# Fitting a minibinder to a parabasalian phosphatase

The target is a serine/threonine-protein phosphatase from Parabasalia, possibly a single domain of it. The site combines a helical stretch bearing methionines, tyrosines and polar groups with loops that present arginines.

Target sequence: MNDGDLKKFIGILEKGEKIPESDVVMLLTMIMQELYSESNVLLLDSPIVIVGDIHGQLDDMLYMFEVAGDNPEQKYLFMGDFVDRGYHSLNTFLLLVAKKLLYRGKYYLLRGNHESRQVSQMYGFYNECLMLYGNAGIWTLCNDVFDLLPMAAIIDNEVFSVHGGLSPELPLIEQINSINRQNELGSTGPLGDLCWSDPDTIQFWRQNQRGAGYIFGEDQTKEFLHTNGLSLITRSHQLVMEGCKWYFDNQLITVWSAPNYGYRSGNIASVMKYGFDPAEMRKLIFFDPAKNRITPTEENKVSNYFA

Starting binder: MKKEEKIKIVKAFGKNDELRLEFIIKMYESGGFSKEEFIEELKEFLDQYPYFMKLLIKLLKED

Predicted structure:
């Protein structure tokens, strides 16, 4: 598969159209080869755009690329949750796979809690793949890819990027790298914690009421940053109406990248352009939902629920 | 598509909807979802159902 083939697939995927099953299998097989060479914690350099949850909102992700000033040399770090809840999970994920294969060294994809069999079976991705291809084979292969997604990234030896948050079992970066990540994301265990944990105003670790991961506070955040020689945690995982939320004297930020989440929440979204301007290393770009949509229209949605 | 394959797909769709509802209920019972989160999860499920049903019907009409 050459660059011309990848550009063709990108064009089809951006329109929300289905590509042949054999070509999906080829894309997923190729990305697995790339992911095998990536460490559990990626070491990255700015400038880079840091992106939160997308959840299959393909039109909004395409708009995000526009407002971020996209070009072939721009780097992106996606903090996971590409699938579920929205209606174009497969095209969203495959578009990022194709872009990662075409623009080598520019696209980095972290695992979110939705990149798992347990969650993606329930929240739309399984049903989408089943309805598109008449079988669960693509969903199964996607989950094999998800098992290989990196767990976190360090940018400029300053920023720790992760989908959810911290784990009491992982005080040191090298402990993350010592674990074999090629597994289903469990509801327990240290790698699951990275995808499920949430920040809050508490003194000690607390089991997360989500049923997986932990709630962690300012002390845990400060200790992690200090011990590992870092200054910022970026994460996503929780809807924030303003598109971002700062915690703990700007030591942690939630970046949320799905505007009008679920096509109903009314929130705005953001991404962080990190390191593009030395005078403003942590610049947030905010955006509203895309105007052109390939998802179900408001008329279609209203008609179905009030009939 | 053969009759047997169509039936299998319909059964899989129904089973996955059941799993989602069971999970939503379990999370509310355990305190994992607030009342507001529980209601929003149910609204999201209801919003998505017609979309997936339309896709299913389109698939079932294929030969």
């Amino acid at each position: 598969m050459n660059d011309g083939d990848l550009k063709k697939f990108i064009g089809i995927l951006e329109k929300g159209e289905k590509i042949p099953e054999s070509d999906v299998v080829m894309l997923l097989t190729m990305i697995m080869q790339e992911l095998y060479s990536e460490s559990n914690v990626l070491l990255l350099d700015s400038p880079i755009v840091i992106v939160g949850d997308i959840h299959g909102q393909l039109d909004d992700m395409l708009y995000m690329f526009e407002v971020a000033g996209d070009n072939p040399e721009q780097k992106y770090l996606f903090m996971g949750d590409f699938v579920d809840r929205g209606y174009h999970s497969l095209n969203t994920f495959l578009l990022l796979v194709a872009k990662k294969l075409l623009y080598r060294g520019k696209y980095y994809l972290l695992r979110g809690n939705h990149e798992s069999r347990q969650v993606s079976q329930m929240y739309g991705f399984y049903n989408e793949c089943l309805m598109l291809y008449g079988n669960a084979g693509i969903w199964t292969l996607c989950n094999d890819v998800f098992d290989l997604l990196p767990m976190a990234a360090i940018i400029d030896n300053e920023v720790f990027s992760v989908h959810g948050g911290l784990s009491p079992e992982l005080p040191l970066i090298e402990q993350i790298n010592s674990i074999n990540r090629q597994n289903e994301l469990g509801s327990t265990g240290p790698l699951g914690d990275l995808c499920w944990s949430d920040p809050d105003t508490i003194q000690f670790w607390r089991q997360n009421q989500r049923g997986a991961g932990y709630i962690f506070g300012e002390d845990q955040t400060k200790e992690f940053l200090h011990t590992n020689g870092l200054s910022l945690i970026t994460r996503s995982h929780q809807l924030v109406m303003e598109g971002c939320k700062w915690y703990f004297d700007n030591q942690l930020i939630t970046v949320w990248s799905a505007p009008n989440y679920g096509y109903r929440s009314g929130n705005i979204a953001s991404v962080m352009k990190y390191g593009f301007d030395p005078a403003e290393m942590r610049k947030l770009i905010f955006f509203d939902p895309a105007k052109n949509r390939i998802t179900p229209t408001e008329e279609n949605k209203v008609s179905n629920y009030f009939a | 598509m053969k009759k047997e394959e169509k039936i299998k797909i319909v059964k899989a769709f129904g089973k996955n909807d059941e799993l989602r509802l069971e999970f939503i209920i379990k999370m509310y019972e355990s305190g994992g979802f607030s009342k507001e989160e529980f209601i929003e999860e149910l609204k999201e499920f209801l919003d998505q159902y017609p979309y997936f049903m339309k896709l299913l019907i389109k698939l079932l009409k294929e030969d």

Structures and outcomes here are computed rather than measured, so every statement about binding is a prediction from a modeled interface.

The 63-residue binder meets the site with two helices, and any residue numbered above 63 belongs to the target. Each variant is built on the running best, initially the starting binder.

## 1. Position 52

The swap is Phe52 to Tyr, in the binder's second helix, where the phenyl ring lies against the target's Gly124, Asn127 and Glu128. With tyrosine in place, the modeled binder appears to outbind the starting design, and the swap is kept. The ring still meets Gly124 and Asn127. Its hydroxyl may suit these polar surroundings, though no new contact explains the gain.

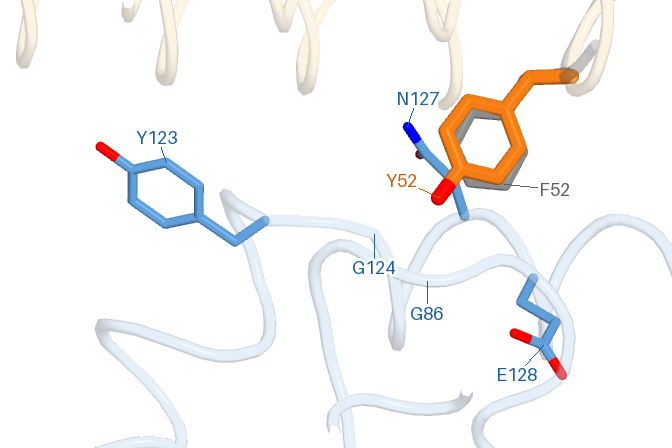
Phe52 to Tyr near Gly124, Asn127 and Glu128, with the old side chain gray, the new one orange and target residues blue. The close-ups each come from a single predicted structure, whose polar contacts are dashed; the discussion ignores those that don't recur across predictions.

## 2. Positions 44 and 52

Glu44 to Asp shortens an acid paired with Arg85, while Tyr52 to Thr removes the ring beside Gly124 and Asn127. With both, predicted binding comes out far weaker than for the running best. The binder cannot be placed reliably, so loss of the ring is only a suspected cause.

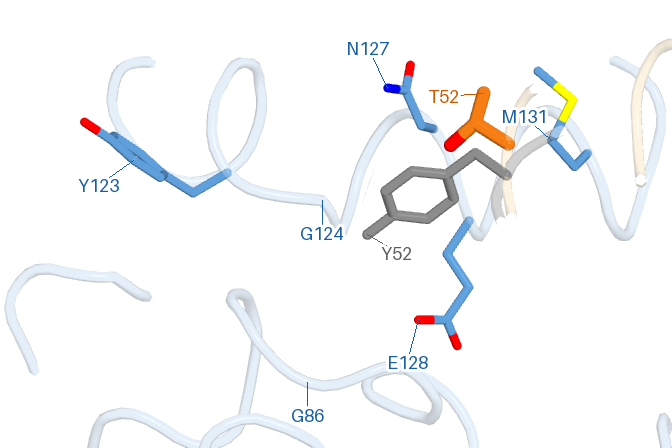
Tyr52 to Thr, laid onto the earlier design's pose, near Gly124 and Asn127.

## 3. Positions 13, 41 and 51

This variant combines Phe13 to Leu, Glu41 to Gln and Tyr51 to Val. Phe13 rests on Asn127 and Met131, Glu41 engages Arg85 and Tyr123, and Tyr51 touches Tyr87 and hydrogen-bonds to its backbone. The computed verdict is strongly detrimental. Leu13 keeps both partners, but Gln41 loses the Arg85 salt bridge and Val51 leaves Tyr87 for Lys301. Either loss could contribute.

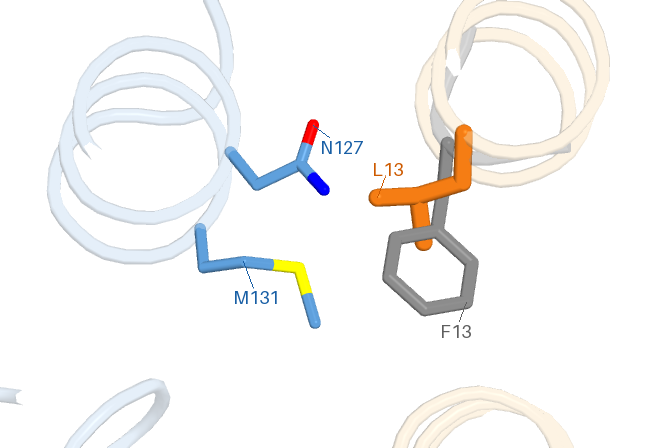
Phe13 to Leu beside Asn127 and Met131.

## 4. Positions 12, 43 and 44

The swaps are Ala12 to Asp, Lys43 to Glu and Glu44 to Asp. Ala12 grazes Tyr126 and Leu130, Lys43 has no regular partner, and Glu44 pairs with Arg85. With these in place, the binder is predicted to outbind the running best, and all three carry forward. Asp12 hydrogen-bonds to Tyr126, Glu43 brushes Arg264, and Asp44 preserves the salt bridge. Added negative charge plausibly suits the arginine-bearing loops, although no swap is isolated.

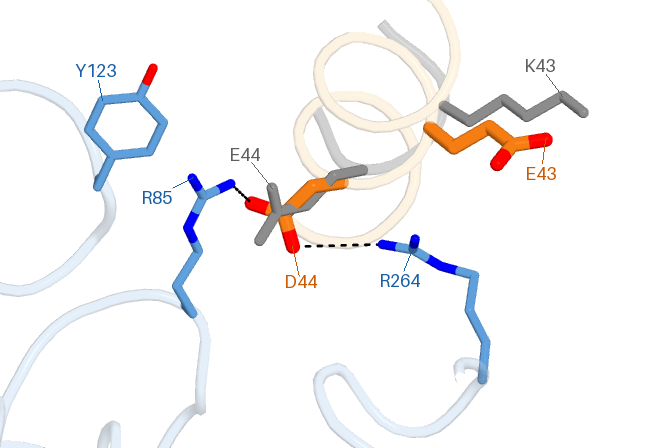
Glu44 to Asp and Lys43 to Glu, with Arg85, Tyr123 and Arg264.

## 5. Positions 48, 52 and 54

Gln48 to Val, Tyr52 to Arg and Lys54 to Thr each replace a residue that hydrogen-bonds to target backbone: Gln48 at Arg85 and Tyr123, Tyr52 at Gly124, and Lys54 at Lys301. Computed binding comes out far weaker than for the running best. No dependable arrangement emerges to explain it, though valine's side chain cannot reproduce glutamine's hydrogen bonds.

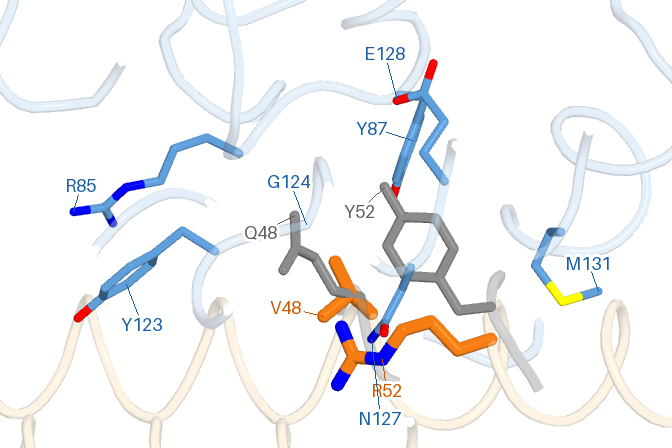
Tyr52 to Arg and Gln48 to Val, with Arg85, Tyr87, Tyr123 and Gly124.

## 6. Positions 51 and 52

Tyr51 to Phe alters a ring touching Tyr87, Pro296 and Asn300, and Tyr52 to Glu replaces one nestled among Tyr87, Gly124, Asn127 and Glu128. The pair is predicted to be very harmful. Phe51 stays on Tyr87 and finds new neighbors, but Glu52 makes only a hydrogen bond to Asn127. Lost packing and an acid near Glu128 are likely liabilities.

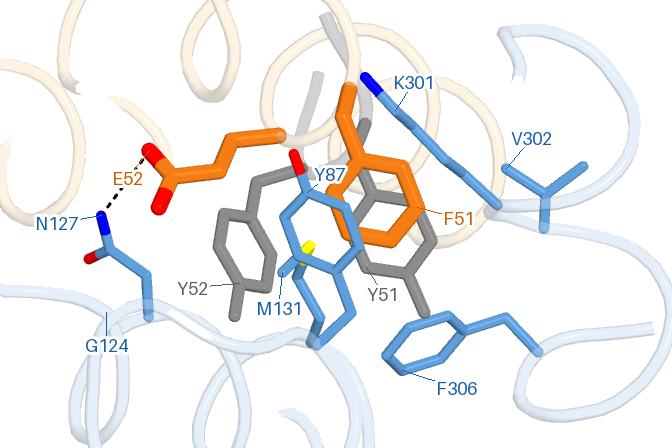
Tyr51 to Phe and Tyr52 to Glu, with Tyr87, Asn127 and Phe306.

## 7. Positions 9, 19 and 47

The swaps are Ile9 to Leu, Leu19 to Met and Asp47 to His. Ile9 sits on Leu130 and Gly134, Leu19 skims Gln121 and Met122, and Asp47 forms a salt bridge with Arg264. So changed, the modeled binder appears to underperform the running best. Leu9 and Met19 pack against the same partners, while His47 hydrogen-bonds to Tyr87 and the Gly262 backbone. These additions may not repay the lost charge pair.

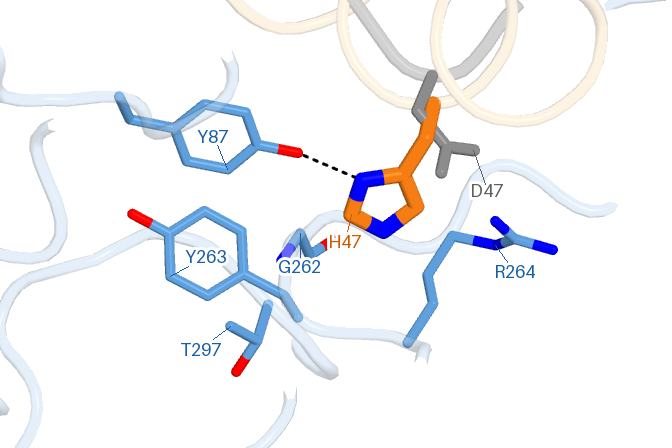
Asp47 to His among Tyr87, Gly262, Tyr263 and Arg264.

## 8. Positions 48 and 52

Gln48 to His replaces the amide linking the Arg85 and Tyr123 backbones, and Tyr52 to Arg replaces the ring against Gly124 and Asn127. With both, predicted binding falls far below the running best. His48 holds Arg85 and Tyr87 but releases Tyr123, and Arg52 merely grazes Met131. A flexible cation seems a poor substitute for the seated ring.

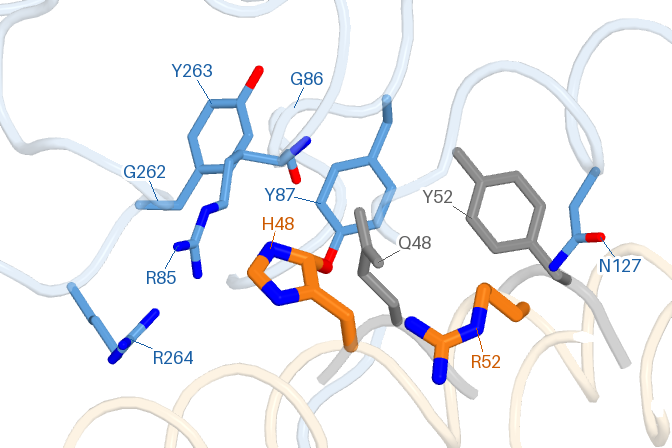
Gln48 to His and Tyr52 to Arg, with Arg85, Tyr87 and Asn127.

## 9. Positions 13 and 16

On the first helix, Phe13 to His changes the ring on Asn127 and Met131, while Asn16 to Ser shortens a residue touching Gln121 and Tyr126. The computed verdict is beneficial, and both are kept. Each new side chain hydrogen-bonds to Asn127, and Ser16 also reaches the Gln121 backbone. Leu19 now packs against Gln121, suggesting a closer fit.

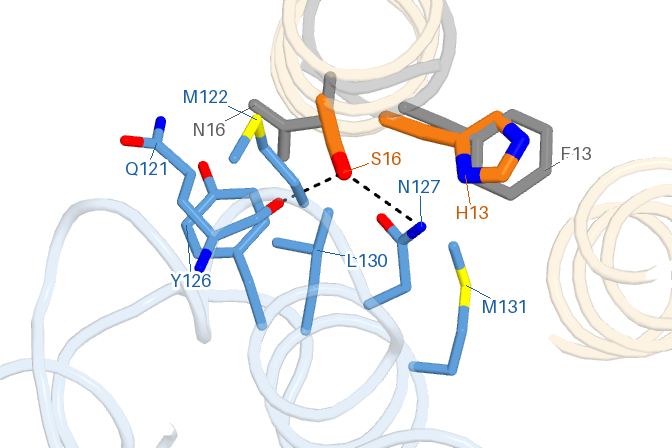
Asn16 to Ser and Phe13 to His, with Gln121, Tyr126, Asn127 and Met131.

## 10. Positions 12, 20 and 48

This variant carries Asp12 to Gly, Arg20 to Glu and Gln48 to Lys. Asp12 touches Tyr126, Arg20 lies across Met122 and Tyr123 near the like-charged Arg85, and Gln48 bonds to target backbone. With these in place, the binder is expected to underperform the running best by a wide margin. Its placement is uncertain, so contacts offer no explanation. Glycine may loosen the helix, and Lys48 may repel Arg85.

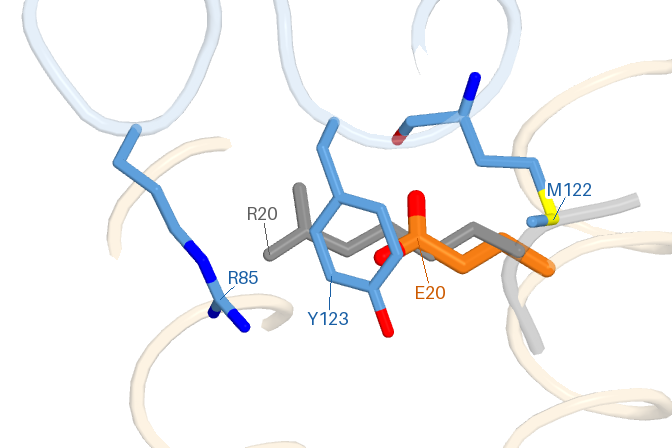
Arg20 to Glu, laid onto the earlier design's pose, with Arg85, Met122 and Tyr123.

## 11. Position 23

Phe23 to His puts a more polar ring where phenylalanine covers Met122 and Tyr123. With histidine, computed binding comes out about equal to the running best, which keeps Phe23. Both contacts persist, so this patch seems to accept either ring.

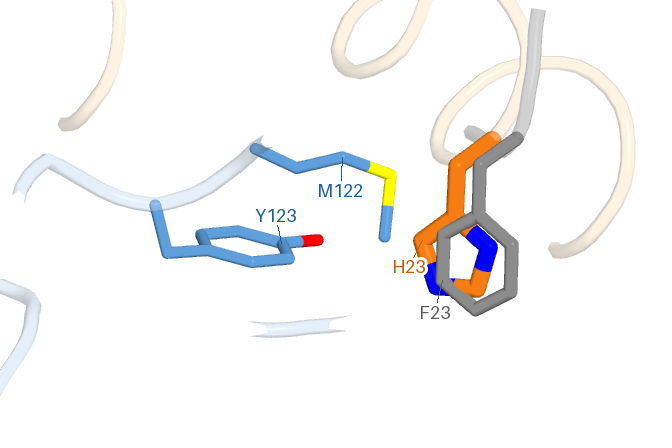
Phe23 to His beside Met122 and Tyr123.

## 12. Positions 9 and 59

Ile9 to Val trims a side chain on Leu130 and Gly134, and Leu59 to Ile reshapes one on Met131. The predicted effect is strongly detrimental. Val9 loses Leu130 here, while Ile59 still reaches Met131. Such modest contact changes hardly explain the drop, and the two swaps cannot be separated.

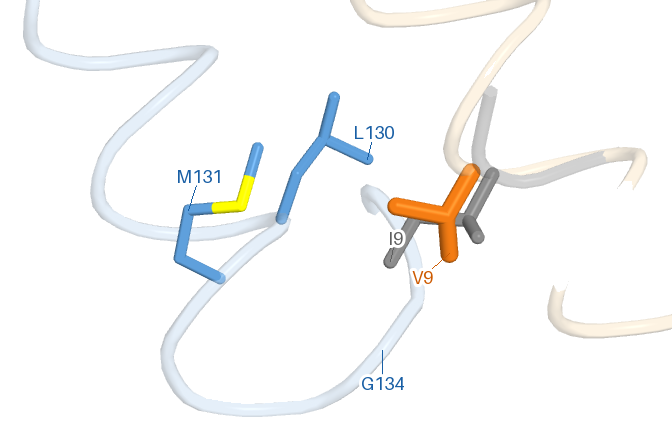
Ile9 to Val, with Leu130, Met131 and Gly134.

## 13. Positions 16 and 51

Ser16 to Ala removes the hydroxyl bonded to Gln121 and Asn127, and Tyr51 to Ile replaces a ring on Tyr87 and Asn300. With both in place, the modeled binder appears to match the running best, and neither is adopted. Ala16 retains Tyr126 and Ile51 retains Tyr87. Unless the swaps offset each other, small size may matter more than hydrogen bonding at position 16.

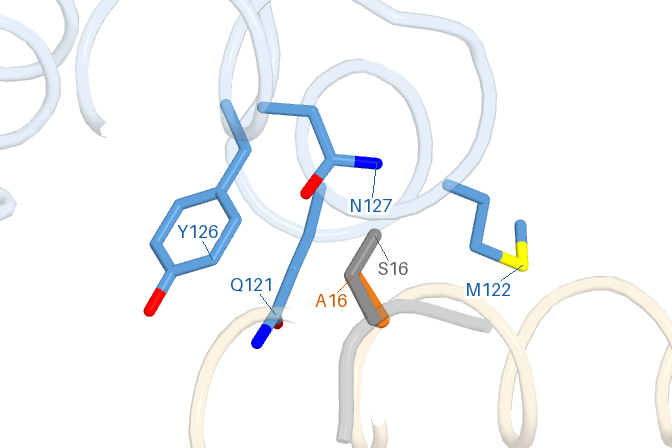
Ser16 to Ala, with Gln121, Tyr126 and Asn127.

## 14. Positions 9, 16 and 55

The swaps are Ile9 to Val, Ser16 to Asn and Leu55 to Gln. Ile9 contacts Leu130 and Gly134, Ser16 bonds to Gln121 and Asn127, and Leu55 leans on Met131. Predicted binding comes out weaker than for the running best. All three keep those partners, but His13 loses its Asn127 hydrogen bond and Met131 contact, and Leu19 leaves Gln121. The larger Asn16 may disturb its neighbors.

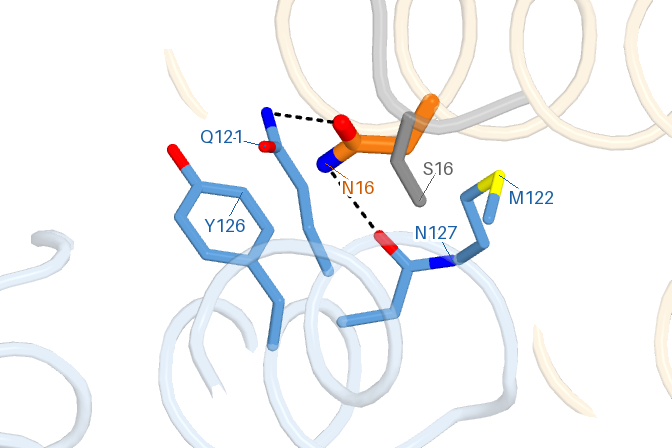
Ser16 to Asn, with Gln121, Tyr126 and Asn127.

## 15. Positions 13 and 17

His13 to Phe reverts a residue bonded to Asn127 and resting on Met131, while Asp17 to Gln neutralizes one just reaching Asn127. The computed verdict is beneficial, and both carry forward. Phe13 packs against Asn127 and Met131, and Gln17 remains peripheral. Better nonpolar packing or removal of the charge could be responsible, and histidine's hydrogen bond appears dispensable.

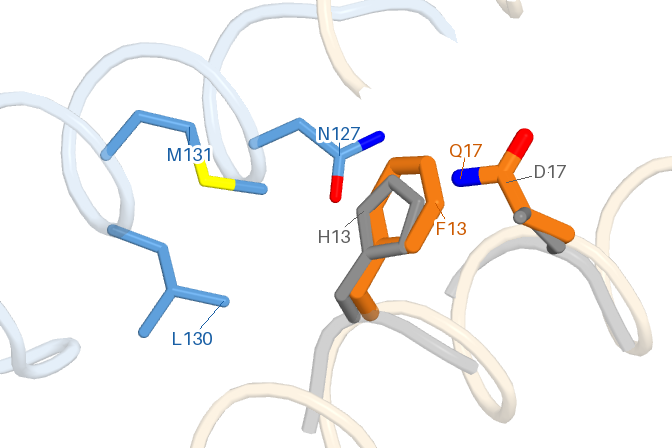
His13 to Phe and Asp17 to Gln, with Asn127, Leu130 and Met131.

## 16. Positions 9, 50 and 55

Ile9 to Val and Leu55 to Gln now accompany Pro50 to Asn. Ile9 meets Leu130 and Gly134, Leu55 meets Met131, and Pro50 has no lasting target contact. With all three in place, the binder is predicted to outbind the running best and succeeds it. Val9 and Gln55 keep those partners, Asn50 stays unengaged, and Tyr52 gains Met131. Replacing proline may let the second helix settle, but its contribution is not isolated.

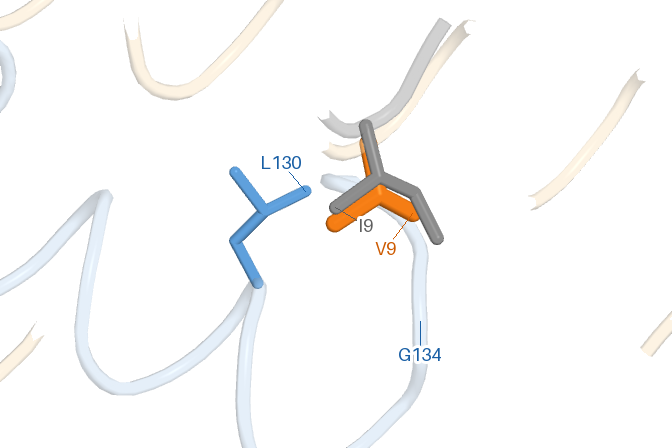
Ile9 to Val beside Leu130 and Gly134.

## 17. Positions 12, 16 and 20

The swaps are Asp12 to Val, Ser16 to Asn and Arg20 to Ile. Asp12 touches Tyr126 and Leu130, Ser16 bonds to Gln121 and Asn127, and Arg20 spans Met122 and Tyr123. Computed binding comes out weaker than for the running best. Val12 keeps its partners and Asn16 adds hydrogen bonding, but Ile20 loses Tyr123, and Met27 parts from Arg210. Lost packing may outweigh any relief of repulsion from Arg85.

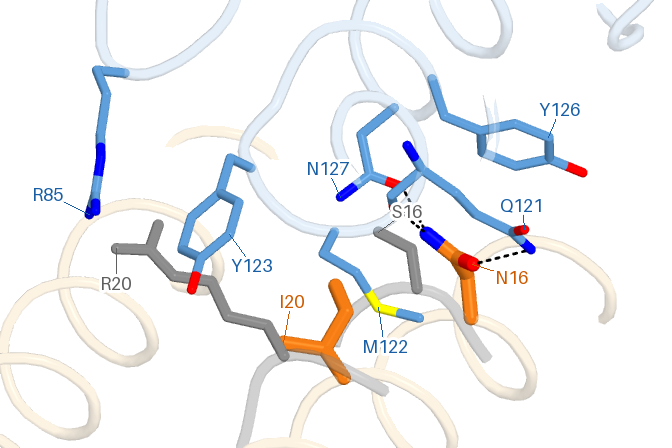
Ser16 to Asn and Arg20 to Ile, with Arg85, Gln121, Met122 and Tyr123.

## What this target wants from a binder

Variant 16 is the best overall, with predicted binding far stronger than that of the starting design.

Final binder: MKKEEKIKVVKDFGKSQELRLEFIIKMYESGGFSKEEFIEELEDFLDQYNYYMKQLIKLLKED

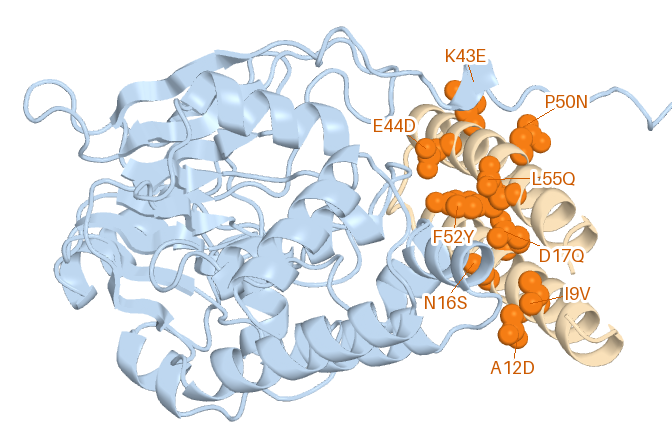
The final complex, with the target pale blue, the binder pale orange and side chains that differ from the start as orange spheres.

On the binder's second helix, the predictions favor tyrosine at 52, seated against the target's Gly124 and Asn127. It is the only gain traced to a single swap. They also favor acids at 41 and 44 facing Arg85, an acid at 47 facing Arg264, and glutamine at 48 bonding to target backbone. Every variant that replaces Tyr52, Gln48, Glu41 or Asp47 fares worse in the models, though always alongside other swaps.

On the first helix, they favor a small residue at 16, a ring at 13 against Asn127 and Met131, and Arg20 with a ring at 23 covering Met122 and Tyr123. Nonpolar side chains at 9, 56 and 59 complete the contact around Leu130 and Met131.

The predictions argue against small or charged replacements for Tyr52, against surrendering salt bridges and, more tentatively, against asparagine at 16 or isoleucine at 59. Extra hydrogen bonds do not reliably make up for lost packing or charge pairing at this site.